# Swaps at the interface of a nanobody designed against profilin-1

The nanobody covers a largely helical surface of Entamoeba histolytica profilin-1, where the two ends of the target chain lie side by side. All structures and effects on binding described here are computed by a model, not measured.

Target sequence: MSWQSYVDSFLVGAGKGMGGAIIGLQGGVWAASANCTPSAQESVAIGTACASNIAGLQQTGVVIGGKKYMITRVDADEGTAMGKKGAEGISIYKTKQAVIIGYFSDASVSAGQNSDATYKCAKYLMDAGY

Starting nanobody: EVQVVESGGGLVQPGGSLRLSCAASGFTKSKGNINFGWYRQAPGNQHERVAIIFGNDFLFYPDSVKGRFTISRDNAKNTGYLQMNSLKSEDTAVYYCAAEMFREPGYDYWGQGTQVTVSS

Numbering is sequential along each chain and follows no antibody scheme. Every swap is in the nanobody, and each round is compared with the template, the best design up to that point.

## 1. E100H/R103P

The CDR3 pair E100H/R103P is predicted to be strongly deleterious. In the template, E100 lies against target M1 and Y6 and hydrogen-bonds to Y6, while R103 only grazes target D127, A128 and Y130. The variant cannot be placed reliably on the target, and the round does not separate the two swaps.

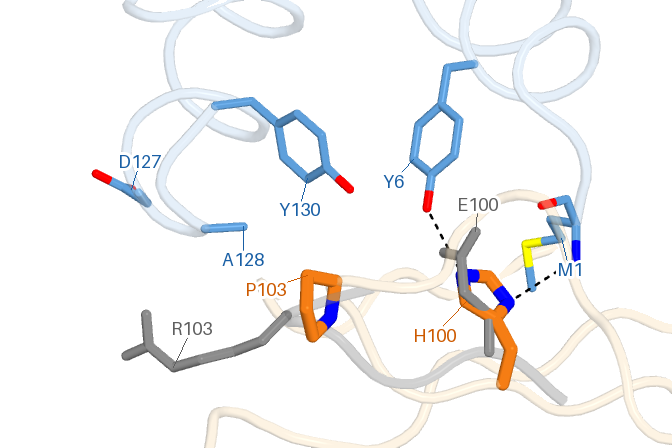
E100H/R103P beside target M1, Y6, D127, A128 and Y130, with old side chains gray, new ones orange and target residues blue. The close-ups each come from a single predicted structure, whose polar contacts are dashed; the text follows the consensus of the predictions, so the two can differ.

## 2. E100N

E100N alone is predicted to weaken binding greatly, again leaving no dependable bound arrangement. Asparagine is shorter than glutamate and uncharged, so this template may rely on glutamate's reach or charge near target M1 and Y6.

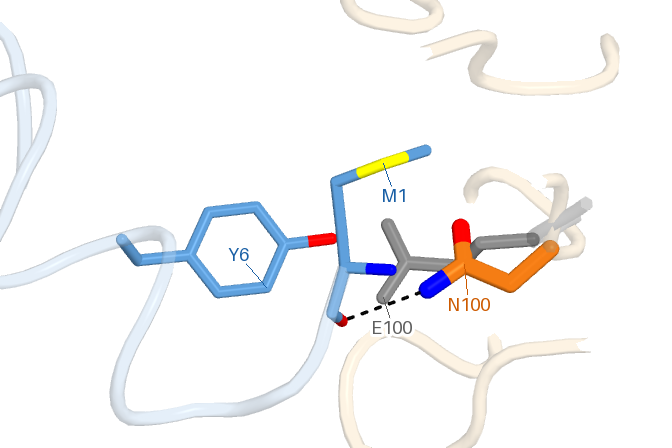
E100N beside target M1 and Y6.

## 3. F58Y/L59T

In CDR2, F58Y/L59T is predicted to be neutral and is not kept. F58 rests on target S9 and F10, whereas Y58 meets F10 and K120. Position 59 makes no lasting contact as either residue. Gains elsewhere, including a hydrogen bond from binder R49 to target S2, may offset lost CDR3 bonds to the target backbone.

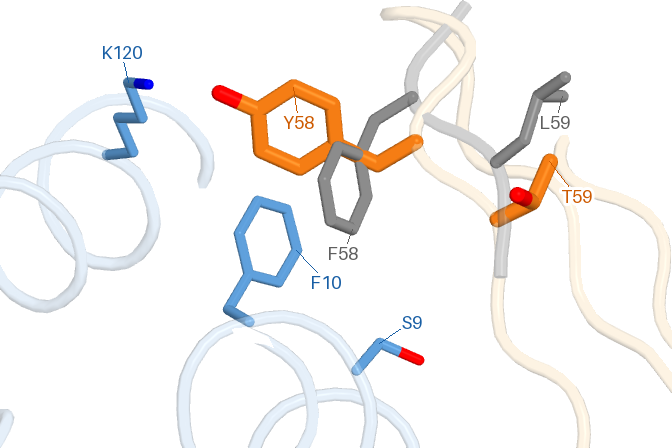
F58Y/L59T with target S9, F10 and K120.

## 4. I34D/P105L

I34D/P105L is predicted to strengthen binding, and the variant becomes the template. In CDR3, P105 sits among target W3, Y6, L125 and Y130. Leucine keeps these partners, adds Y124 and A128, and hydrogen-bonds through its backbone to Y130. Its longer side chain plausibly fills this hydrophobic patch better, and unlike proline it has a backbone NH to donate. CDR1 position 34 has no stable target contact before or after, although a contribution from it cannot be excluded.

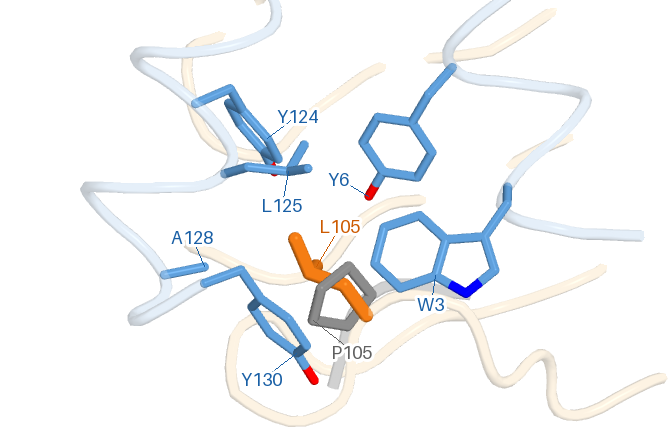
P105L among target W3, Y6, Y124, L125, A128 and Y130.

## 5. R103P/Y107K

The CDR3 swaps R103P/Y107K are predicted to be beneficial, and both are carried forward. Position 103 trades a hydrogen bond to the target D127 backbone for packing against A128. Position 107 stays marginal, brushing target S2 before and M1 after. Proline may steady the loop, but neither swap can be credited alone. The result also points to E100H as the likelier liability in round 1.

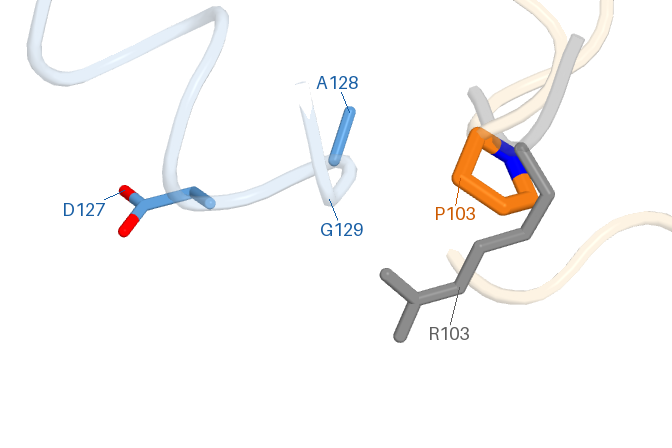
R103P near target D127, A128 and G129.

## 6. N35I/E100N

With N35I/E100N, predicted binding is essentially unchanged, and the template stays. In CDR1, N35 touches target M1 and hydrogen-bonds to Y6 and Y124. Isoleucine forfeits those bonds and packs against M1, S2 and Y6. Binder N100 retains the bond to target Y6 and moves its packing to S2. Given round 2, the new nonpolar contacts may compensate for the missing glutamate, though the templates differ.

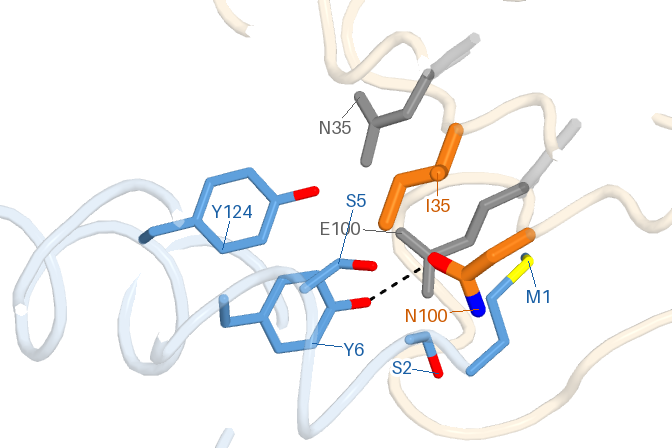
N35I/E100N with target M1, S2, S5, Y6 and Y124.

## 7. F58Y

On its own, F58Y is predicted to be neutral and is set aside. The ring stays on target F10, while a hydrogen bond to the S9 backbone replaces packing against that residue. Together with round 3, this suggests that the shared aromatic ring suffices and the hydroxyl adds little.

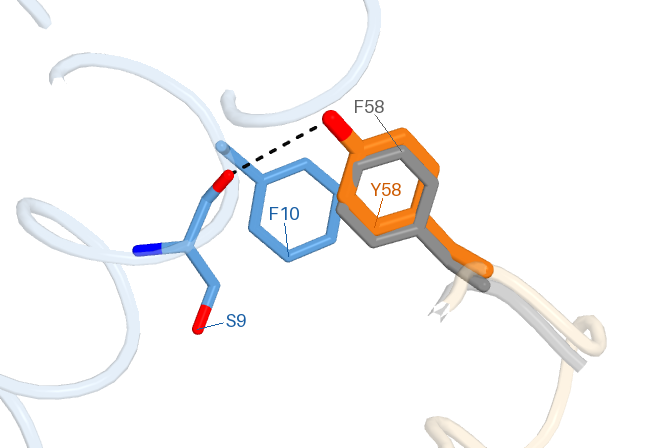
F58Y next to target S9 and F10.

## 8. F54L

The CDR2 swap F54L is predicted to weaken binding. F54 spans both terminal helices of the target, touching Y6, S9, F10 and Y124. Leucine loses S9, and target Y6 loses its bond with binder N35 and its packing with L105. A broad aromatic ring probably fits this cluster better than a smaller, branched side chain.

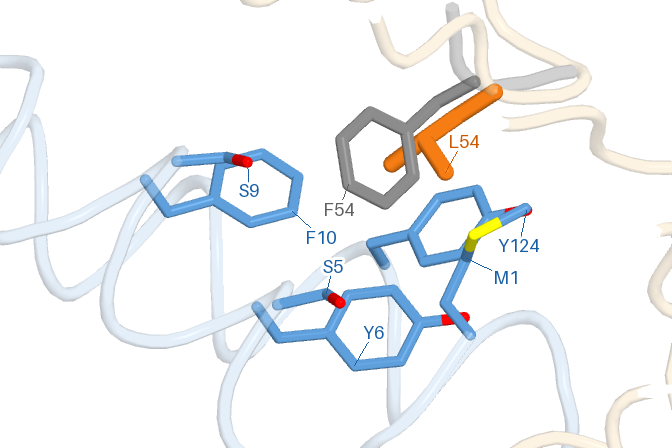
F54L amid target M1, S5, Y6, S9, F10 and Y124.

## 9. E100N/E104D

E100N/E104D is predicted to be highly deleterious. N100 still hydrogen-bonds to target Y6 but no longer packs against it or M1. Position 104, also in CDR3, merely skims target Y130 as either acid. The lost packing, with no binder I35 to replace it, is the more likely cause, although E104D is not tested separately.

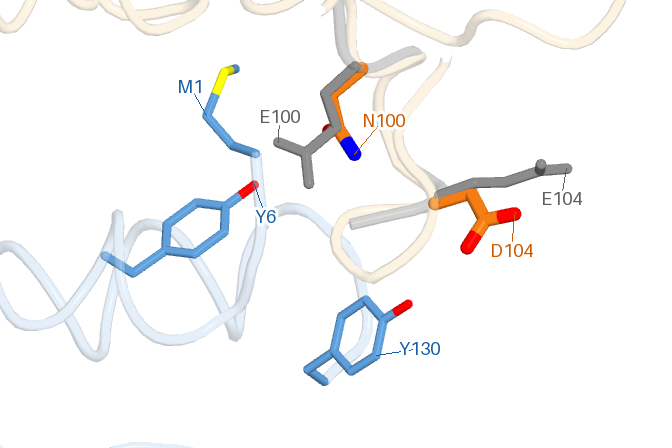
E100N/E104D with target M1, Y6 and Y130.

## 10. F60Y

For F60Y in CDR2, a slight benefit is predicted, and the swap joins the template. Tyrosine keeps the contact with target S9 but gives up D8, and binder Y39 and R49 lose hydrogen bonds to target S5. A hydroxyl may suit these polar surroundings, but the contacts do not explain the gain.

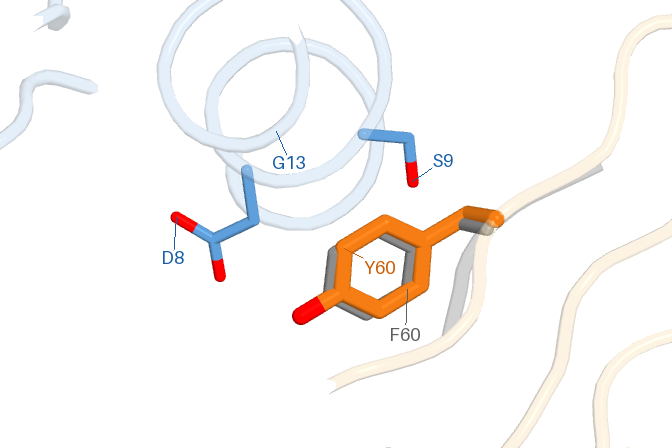
F60Y near target D8, S9 and G13.

## 11. E100N

Applied to the updated template, E100N is predicted to weaken binding severely. Here E100 lies against target M1 and Y6, hydrogen-bonding to both the M1 backbone and Y6. No trustworthy complex emerges with asparagine, which supports the inference that it cannot replace glutamate while binder N35 is present.

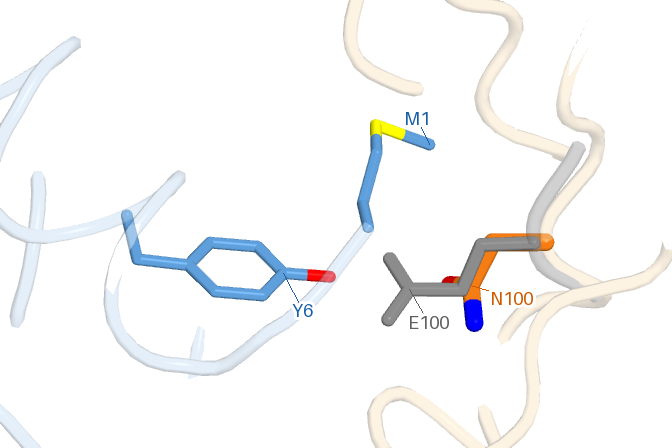
E100N alongside target M1 and Y6.

## 12. N35S/G55R

N35S/G55R is predicted to have no net effect, so neither swap is retained. Serine keeps the contact with target M1 and the bond to Y124 but drops the bond to Y6. In CDR2, R55 preserves glycine's backbone bond to target Y124, leans on that residue and forms a salt bridge with D127, while binder F102 loses Y124. Gains and losses may cancel.

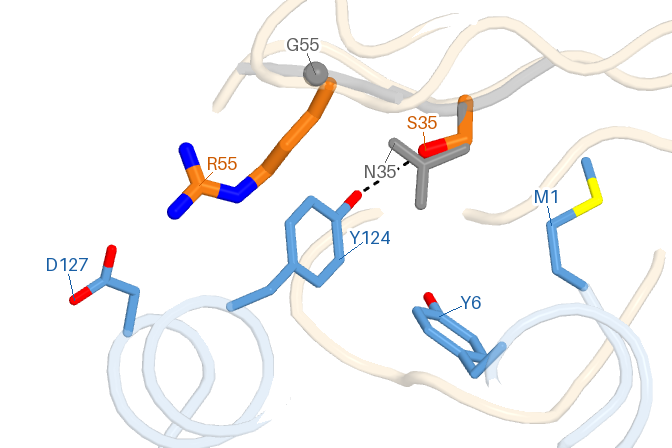
N35S/G55R with target M1, Y6, Y124 and D127.

## 13. F36M/F54L

Together, F36M/F54L are predicted to be strongly deleterious. CDR1 position 36 scarcely reaches target M1 in either form. L54 now loses target Y124, and the bond from binder N35 to target Y6 disappears again. The penalty exceeds that of round 8, perhaps because methionine disturbs the nanobody's own packing, though the template has also changed.

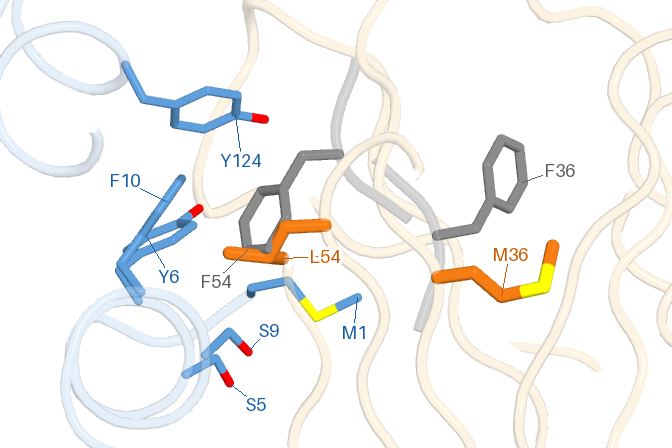
F36M/F54L with target M1, S5, Y6, S9, F10 and Y124.

## 14. F36M/F102R

F36M/F102R is predicted to weaken binding sharply. In CDR3, F102 lies across target Y124, D127 and A128, which arginine hardly engages, and binder P103 also loses A128. A flexible, charged chain seems a poor substitute for the ring, even beside acidic D127. M36 remains peripheral, but it also appears in round 13 and may share responsibility.

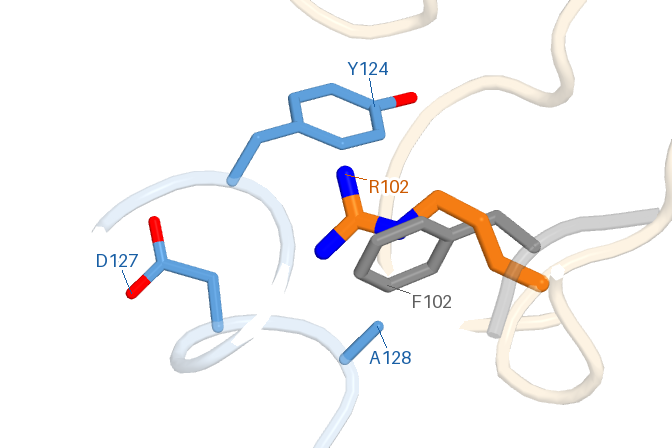
F102R near target Y124, D127 and A128.

## The resulting design

The best design carries I34D/F60Y/R103P/P105L/Y107K. It is predicted to bind far better than the starting nanobody, with moderate confidence in the modelled interface.

Final nanobody: EVQVVESGGGLVQPGGSLRLSCAASGFTKSKGNDNFGWYRQAPGNQHERVAIIFGNDFLYYPDSVKGRFTISRDNAKNTGYLQMNSLKSEDTAVYYCAAEMFPELGKDYWGQGTQVTVSS

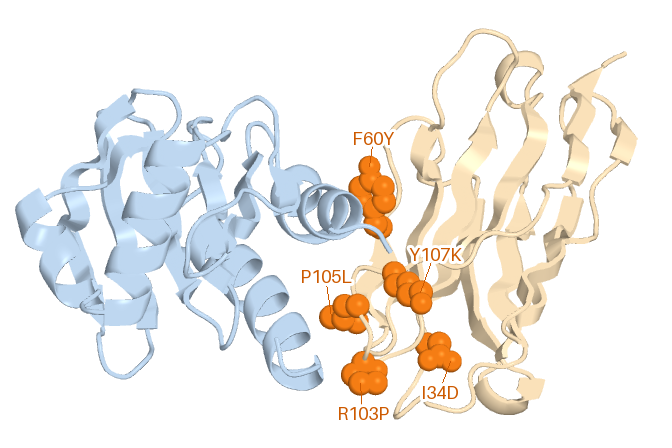
The final complex, with the target pale blue, the nanobody pale orange and side chains that differ from the start as orange spheres.

## What the target asks of a binder

The predictions favor hydrophobic coverage of the target's aromatic residues. Binder F54 bridges target Y6, F10 and Y124, while binder F102 covers target Y124 and A128. Binder L105 fills the patch around target W3, L125 and Y130. Both L105 and P103 are favored, though only as tested alongside D34 and K107, respectively. Position 58 accepts phenylalanine or tyrosine, and position 60 slightly prefers tyrosine.

Polar contacts surround this core. Binder E100, G106 and D108 hold the target's N-terminus, N35 bonds to target Y6 and Y124, and framework R49 pairs with target D8.

The predictions argue against shortening E100 while N35 remains, replacing F54 with leucine, or combining F36M with F102R. An added hydrogen bond or salt bridge brings no assured gain, so the favored course is to preserve the aromatic packing and extend it with well-fitting nonpolar side chains.